# Tuning an antibody against a DUF2835 protein

The target is a DUF2835 domain-containing protein from Verrucomicrobiota. Its binding site comprises a helix and nearby loops.

Target sequence: MPDLILELHLTPDQMLGYYRGAVRTIVARATNGQTVQFPASVLQRHVTADGVHGRFRMEFDASHKFVRLEQLPG

Starting antibody Fv: VH: QVQLKQSGPGLVAPSQSLSITCTVSGFSLTSSAVSWVRQPPGKGLEWLGVIWSNGITNYNSALKSRLTISKDNSKSQVFLKMNSLQSEDTARYYCASENPSLLAMEYWGQGTSVTVSA VL: DVLMTQSPLSLPVSLGDQASISCRSSQSLLLPNGRTLVEWYLQKPGQSPKLLIYKVSNRASGVPNRFSGSGSGTDFTLKISRVEAEDLGVYYCFQNIKPPFTFGGGTKLEIK

Backbone model:
Amino acid sequence: MPDLILELHLTPDQMLGYYRGAVRTIVARATNGQTVQFPASVLQRHVTADGVHGRFRMEFDASHKFVRLEQLPG
Amino acid sequence: QVQLKQSGPGLVAPSQSLSITCTVSGFSLTSSAVSWVRQPPGKGLEWLGVIWSNGITNYNSALKSRLTISKDNSKSQVFLKMNSLQSEDTARYYCASENPSLLAMEYWGQGTSVTVSA
Amino acid sequence: DVLMTQSPLSLPVSLGDQASISCRSSQSLLLPNGRTLVEWYLQKPGQSPKLLIYKVSNRASGVPNRFSGSGSGTDFTLKISRVEAEDLGVYYCFQNIKPPFTFGGGTKLEIK
């Protein structure tokens, strides 16, 4: 599965749903038009006071399992 | 205007099940979470669980094996079911809805008094 | 589970006194995004609880400005600058961030 590029814009309040147990997965649309669903915990180390914002590369292995999420510059 | 009205039996035999209905008006259950809270006579408040707008639930750790919260969005009803009642489950049971702007339980039902007696 | 410990359990006052109620959590309630959800409720005899303070320090609608909340991390405080008769009852803190959500044990504000 090729890497996917995501443009994420999650507010601090949207991230509260994950912490409070209301949200377990994120559904996002990659720049190539694919819809991806991933555990909200994947975003944890990217959280700031303003939530989660930016462009991200999502990497998968050959079994379509998540490998890593990396924030991209600009 | 938001209102929560509760119904259910007031007297329950030991080892039986409790069922309480919370009927909401003034908001949609698809927009706000509803929690259940109980208070034994002369004691403090104990949070029991929540049903989120999307239907996911979280429960009090000590009670989760006996406790089920569910809802019917079309009827604006939230349900509390508790199995295997004991005398320590005697309490006033409240439903409360979260104001999504405050992220806090702003609106409360009148409470349902439940007595578990032999 | 997060334990919320209130003190004192009983707080006798004269009308017009300042009152201060403490609530301490067993874990930090500060999230990586900077949010903390600690609330204060007042329950008068025979009534349902009433929300006073949300998000640590914000007054709910209709709550007089003599009520103020503060705190961070594990330590939270409710203050009443001048106690009035309608303020008497039992106060509960509540953490609403880490399931299972938990109340403090309560503080009864009563006349000396």
């Amino acid at each position: 599965m090729p890497d996917l590029i995501l443009e994420l814009h999650l507010t601090p309040d949207q991230m509260l749903g994950y912490y409070r147990g209301a949200v377990r997965t994120i559904v996002a649309r990659a720049t190539n038009g694919q819809t991806v669903q991933f555990p909200a915990s994947v975003l944890q180390r990217h959280v700031t006071a303003d939530g989660v914002h930016g462009r991200f590369r999502m990497e998968f292995d050959a079994s379509h399992k998540f490998v890593r999420l990396e924030q991209l510059p600009g | 205007q938001v209102q929560l009205k509760q119904s259910g039996p007031g007297l329950v035999a030991p080892s039986q099940s409790l069922s309480i209905t919370c009927t909401v008006s003034g908001f949609s259950l698809t927009s706000s979470a509803v929690s259940w809270v109980r208070q034994p006579p002369g004691k403090g408040l104990e949070w029991l669980g929540v049903i989120w707008s999307n239907g996911i639930t979280n429960y009090n750790s000590a009670l989760k094996s006996r406790l089920t919260i569910s809802k019917d969005n079309s009827k604006s009803q939230v349900f509390l079911k508790m199995n295997s009642l004991q005398s320590e489950d005697t309490a006033r049971y409240y439903c409360a809805s979260e104001n999504p702007s405050l992220l806090a339980m702003e609106y409360w039902g009148q409470g349902t008094s439940v007595t578990v007696s032999a | 589970d997060v334990l919320m410990t209130q003190s004192p359990l009983s707080l006798p006052v004269s009308l017009g006194d300042q009152a201060s109620i403490s609530c301490r959590s067993s874990q930090s309630l500060l999230l990586p995004n900077g949010r903390t959800l600690v609330e204060w409720y007042l329950q008068k005899p025979g009534q349902s609880p009433k929300l006073l303070i949300y998000k640590v320090s914000n007054r709910a609608s209709g709550v007089p400005n003599r009520f103020s909340g503060s705190g961070s991390g594990t330590d939270f405080t409710l203050k009443i600058s001048r106690v009035e008769a309608e303020d008497l009852g039992v106060y509960y803190c509540f953490q609403n961030i880490k399931p299972p959500f938990t109340f403090g044990g309560g503080t009864k504000l009563e006349i000396k």

Antibody residues carry H: (heavy) or L: (light) and are numbered sequentially along each chain; unprefixed residues belong to the target. Initially, the light chain lies along the helix from Pro12 to Arg20, while the heavy chain meets Arg20 and the following loop.

All structures and binding effects here are computed predictions rather than measurements. Each trial modifies the working design, the best so far, and is compared with it.

## Trial 1

What happens when L:L37D + L:I97D adds two aspartates?

Result: The variant is a far poorer predicted binder. L:Leu37 in CDR-L1 rests against Arg20, whereas L:Ile97 in CDR-L3 only grazes the helix. No reliable pose emerges, but burying carboxylates may cost more than attraction to arginine repays.

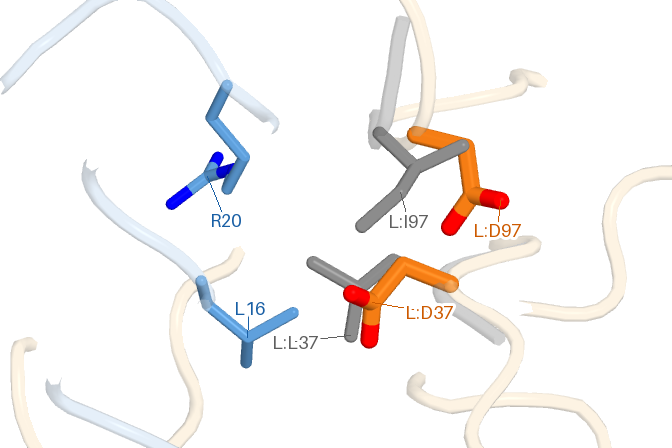
L:L37D + L:I97D overlaid on the earlier pose, with old side chains gray, new ones orange, and target Leu16 and Arg20 blue. The close-ups each come from a single predicted structure, whose polar contacts are dashed; a bond that most other predictions lack is treated as absent in the text.

## Trial 2

How does H:N54S + L:R35Y + L:I97T fare?

Result: Predicted binding is essentially unchanged, so the working design stays. H:Ser54 loses asparagine's hydrogen bond to the Ala22 backbone. L:Tyr35 trades a salt bridge with Asp13 for a hydrogen bond, keeps Leu16 contact and adds Pro12. L:Thr97 remains peripheral. Gains and losses may cancel.

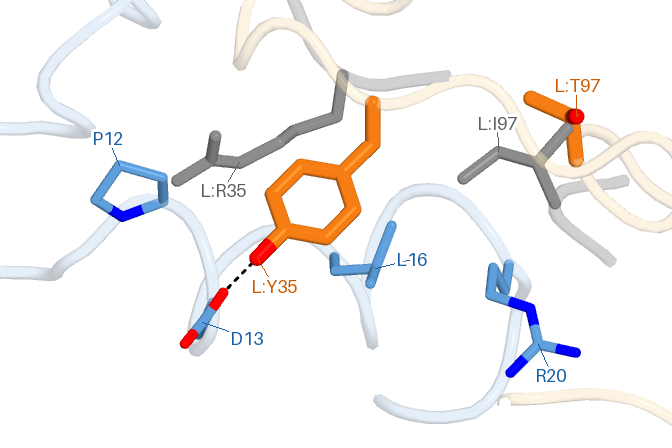
L:R35Y + L:I97T with Pro12, Asp13, Leu16 and Arg20.

## Trial 3

What follows from the hydrophobic exchanges H:I56M + L:F101L?

Result: They are predicted to weaken binding. Beforehand, H:Ile56 in CDR-H2 touches Ala22, and L:Phe101 in CDR-L3 lies against Arg20. The new contacts are uncertain, though shape may matter beyond hydrophobicity.

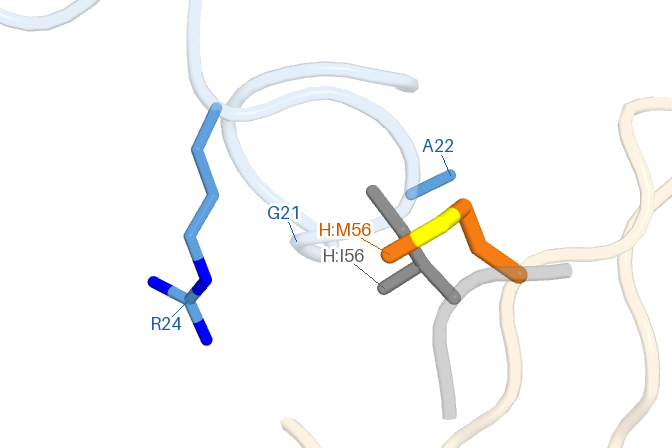
H:I56M with Gly21, Ala22 and Arg24.

## Trial 4

What does H:W52S + H:E98Q do?

Result: It is predicted to destabilize the complex greatly. H:Trp52 in CDR-H2 covers Arg20, Gly21 and Ala22, while H:Glu98 in CDR-H3 forms a salt bridge with Arg20. The variant cannot be placed confidently; losing the broad ring, the charge or both could be responsible.

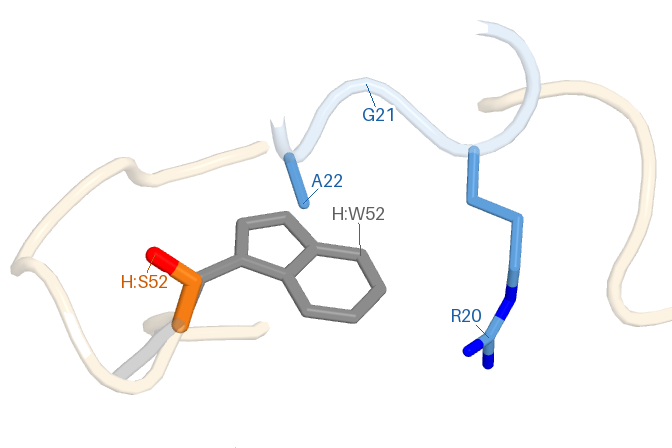
H:W52S overlaid on the earlier pose, with Arg20, Gly21 and Ala22.

## Trial 5

How does H:L103G + L:L37Q + L:N96V compare?

Result: This is a much poorer predicted binder, with no dependable pose. Glutamine makes L:Leu37's contact surface polar, valine cannot reproduce L:Asn96's side-chain hydrogen bond to Arg20, and glycine removes a CDR-H3 leucine that skims the helix. Together they probably disrupt Arg20's surroundings.

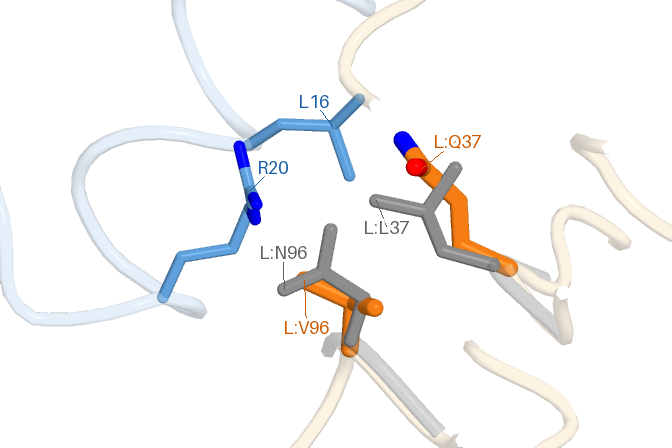
L:L37Q + L:N96V overlaid on the earlier pose, with Leu16 and Arg20.

## Trial 6

What is the effect of H:N54P + L:L37F?

Result: The pair is predicted to diminish binding sharply. Proline cannot donate H:Asn54's hydrogen bond to Ala22 and may distort CDR-H2, while phenylalanine may crowd Arg20 where leucine fits. Without a trustworthy pose, both explanations are tentative.

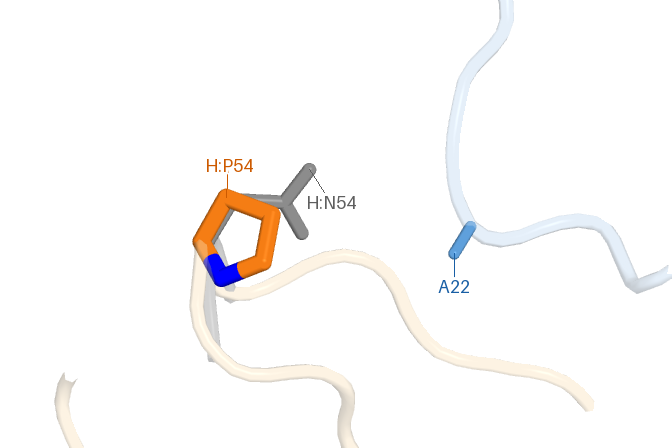
H:N54P overlaid on the earlier pose, beside Ala22.

## Trial 7

What changes with L:N33M + L:P99V?

Result: These substitutions are predicted to strengthen binding and enter the working design. In CDR-L1, L:Asn33's hydrogen bond to the Pro12 backbone gives way to methionine packing against Pro12, Met15, Tyr19 and Ala49. This largely nonpolar patch plausibly rewards a flexible hydrophobe, although neither substitution is tested alone.

L:Val99 touches Arg20 less than proline does, L:Asn96 loses its side-chain bond to Arg20, and H:Ile56 now meets Arg24.

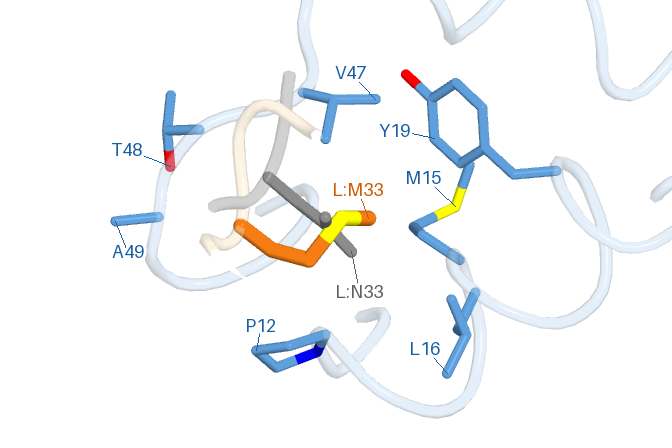
L:N33M with Pro12, Met15, Tyr19, Ala49 and their neighbors.

## Trial 8

Where does H:I56L + L:L31D lead?

Result: It is predicted to weaken binding severely. H:Leu56 preserves the Arg24 contact, but L:Asp31 in CDR-L1 gives up leucine's packing against Tyr19. Replacing a hydrophobe with a charge beside that ring is the likelier cause.

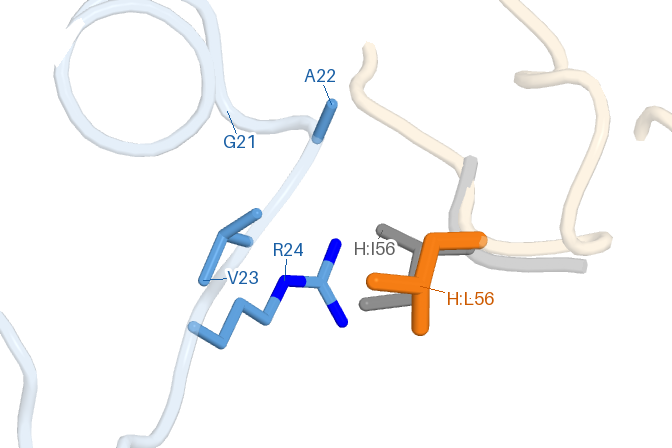
H:I56L with Gly21, Ala22, Val23 and Arg24.

## Trial 9

How do H:N54S + L:N96V behave together?

Result: Predicted binding stays about level, and neither is kept. H:Ser54 again loses the Ala22 bond, while H:Trp52 gains one to the Gly21 backbone. L:Val96 retains the main-chain bond to Arg20. Valine thus seems tolerable here, where asparagine's side-chain bond is already absent.

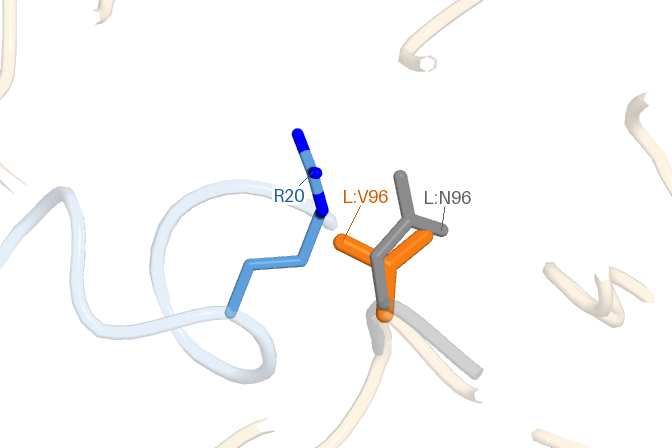
L:N96V beside Arg20.

## Trial 10

What comes of H:I56R + H:E98L?

Result: The pair is predicted to destabilize the complex. H:Arg56 adds Ala22 contact and a hydrogen bond to the Gly21 backbone, but brings positive charge near Arg24. H:Leu98 forfeits the Arg20 salt bridge. Poorer charge matching apparently outweighs the added contacts.

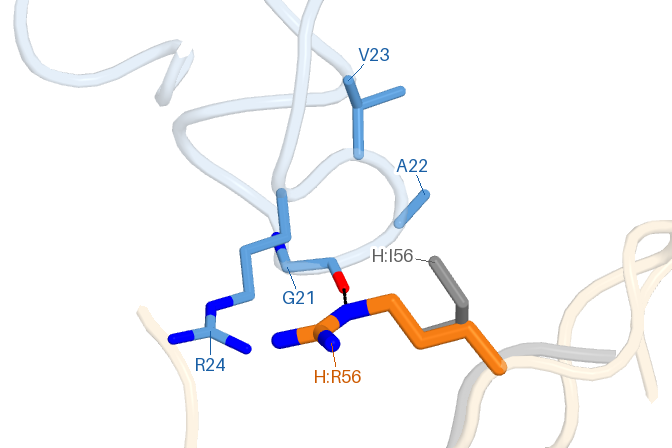
H:I56R with Gly21, Ala22, Val23 and Arg24.

## Trial 11

What do adjacent threonines, L:N96T + L:I97T, do in CDR-L3?

Result: They are predicted to boost binding and are carried forward. L:Thr96 keeps the main-chain bond to Arg20 and adds one through its hydroxyl, while L:Thr97 relinquishes isoleucine's Leu16 contact. New backbone hydrogen bonds also join H:Leu103 to Arg20 and L:Val99 to Tyr19, suggesting that the loops settle more snugly.

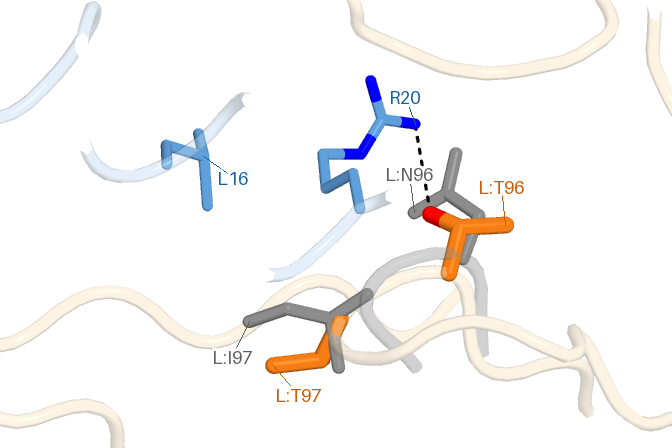
L:N96T + L:I97T with Leu16 and Arg20.

## Trial 12

How does the design respond to H:N58I + L:F101Y?

Result: The substitutions are predicted to diminish binding greatly. H:Asn58 in CDR-H2 sits against Gly21, and L:Phe101 against Arg20. A branched hydrophobe or an extra hydroxyl might fit badly there, but the variant's pose is too uncertain to tell.

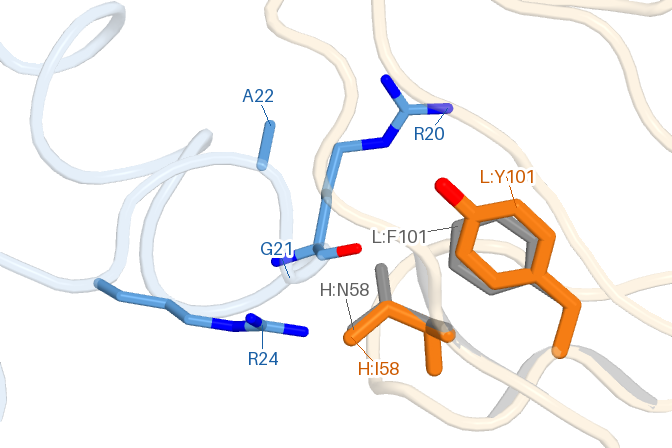
H:N58I + L:F101Y overlaid on the earlier pose, with Arg20, Gly21, Ala22 and Arg24.

## Trial 13

What should we expect from H:N58P + H:L103Y + L:L31S?

Result: The variant is a far poorer predicted binder and lacks a convincing pose. Proline may bend the backbone beside Gly21, tyrosine may disturb H:Leu103's backbone bond to Arg20, and serine offers Tyr19 less surface than leucine. Their effects cannot be separated.

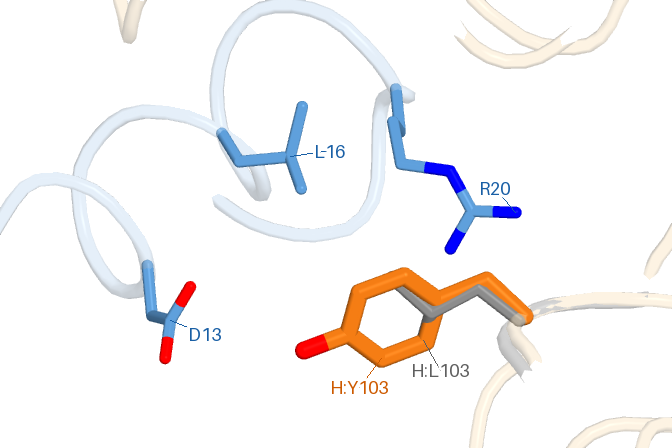
H:L103Y overlaid on the earlier pose, with Asp13, Leu16 and Arg20.

## Trial 14

How does H:T57D + L:R35Y + L:K98V turn out?

Result: It is predicted to stabilize the complex and becomes the working design. H:Asp57 in CDR-H2 keeps threonine's backbone bond to Arg24 and adds a salt bridge. L:Val98 in CDR-L3 packs against Tyr19, which lysine only brushes. L:Tyr35 replaces the Asp13 salt bridge with a hydrogen bond and covers Pro12 and Leu16. Each could contribute, though L:R35Y also appears in the neutral trial 2.

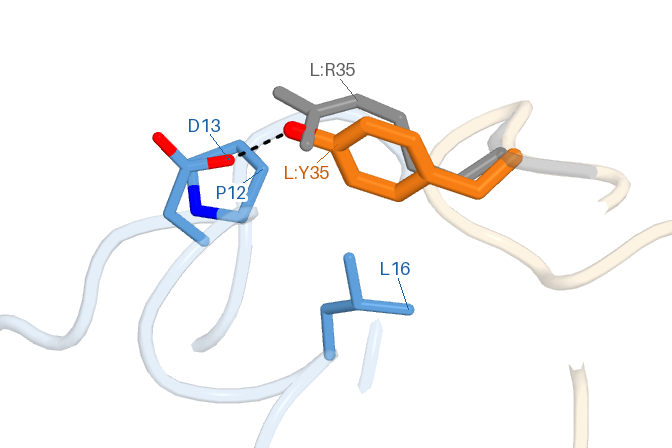
L:R35Y with Pro12, Asp13 and Leu16.

## Trial 15

What happens with H:D57M + L:M33L?

Result: The pair is predicted to weaken binding. H:Met57 keeps the backbone bond to Arg24 but loses the salt bridge, whereas L:Leu33 reaches the same residues as methionine. This points toward the lost charge, although neighboring contacts with Ala22, Thr48 and Pro12 also disappear.

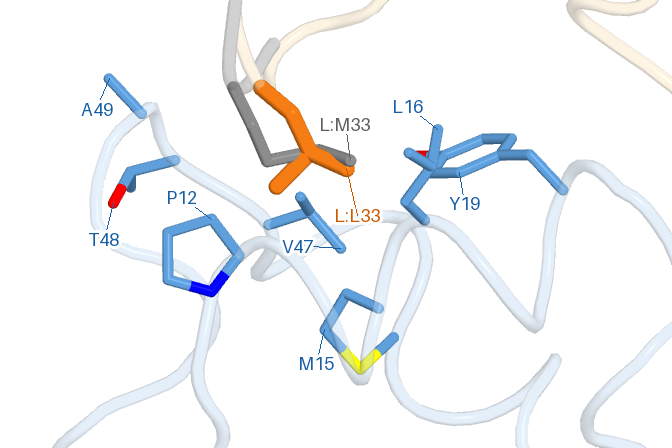
L:M33L with Pro12, Met15, Leu16, Tyr19 and the Val47–Ala49 loop.

## Trial 16

What effect does H:W52D + L:M33F have?

Result: It yields a much poorer predicted binder. Aspartate removes tryptophan's cover over Arg20, Gly21 and Ala22, and rigid phenylalanine may not fit methionine's niche around Met15 and Tyr19. No reliable pose distinguishes these possibilities.

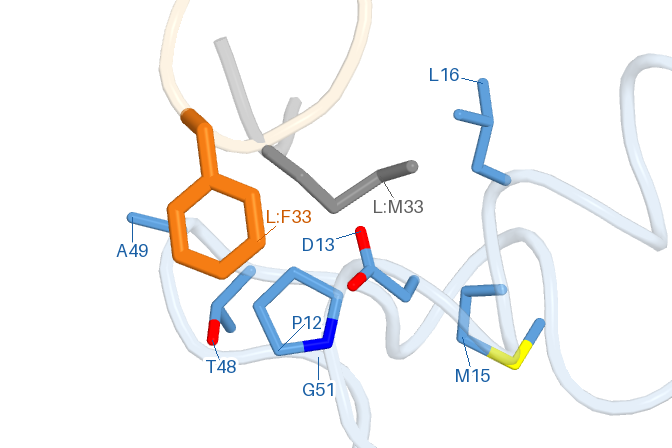
L:M33F overlaid on the earlier pose, with target residues including Pro12, Met15, Leu16 and Ala49.

## What this target wants

The best design comes from trial 14. Carrying H:T57D + L:N33M + L:R35Y + L:N96T + L:I97T + L:K98V + L:P99V, it is a far better predicted binder than the start, with a confidently modelled interface.

Final sequence: VH: QVQLKQSGPGLVAPSQSLSITCTVSGFSLTSSAVSWVRQPPGKGLEWLGVIWSNGIDNYNSALKSRLTISKDNSKSQVFLKMNSLQSEDTARYYCASENPSLLAMEYWGQGTSVTVSA VL: DVLMTQSPLSLPVSLGDQASISCRSSQSLLLPMGYTLVEWYLQKPGQSPKLLIYKVSNRASGVPNRFSGSGSGTDFTLKISRVEAEDLGVYYCFQTTVVPFTFGGGTKLEIK

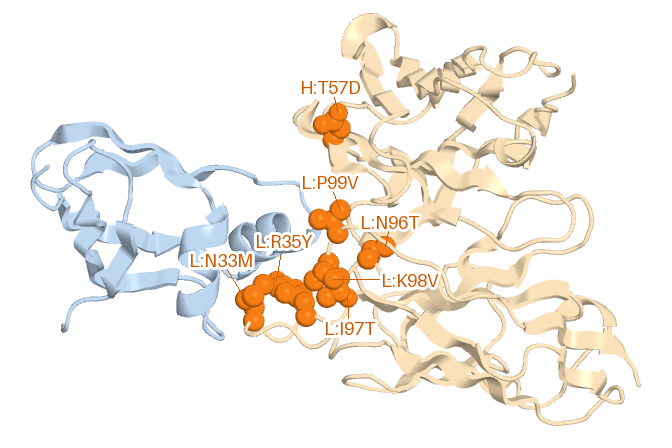
The final complex, with the target pale blue, the antibody pale orange and substituted side chains as orange spheres.

The predictions favor enclosing Arg20 with aromatic H:Trp52 and L:Phe101, aliphatic L:Leu37, acidic H:Glu98, and hydrogen bonds from L:Thr96 and the H:Leu103 backbone. Along the helix they favor nonpolar L:Leu31, L:Met33 and L:Val98 around Tyr19, with L:Tyr35 covering Pro12 and Leu16 while bonding to Asp13. At the following loop, they favor polar H:Asn58 against Gly21 and acidic H:Asp57 opposite Arg24; H:Asn54's hydrogen bond appears dispensable.

Because substitutions come in groups, these individual preferences are inferences. The predictions argue against removing the acids facing the target's arginines, placing positive charge near Arg24, making L:Leu31 or L:Leu37 polar, and reshaping the aromatic residues around Arg20.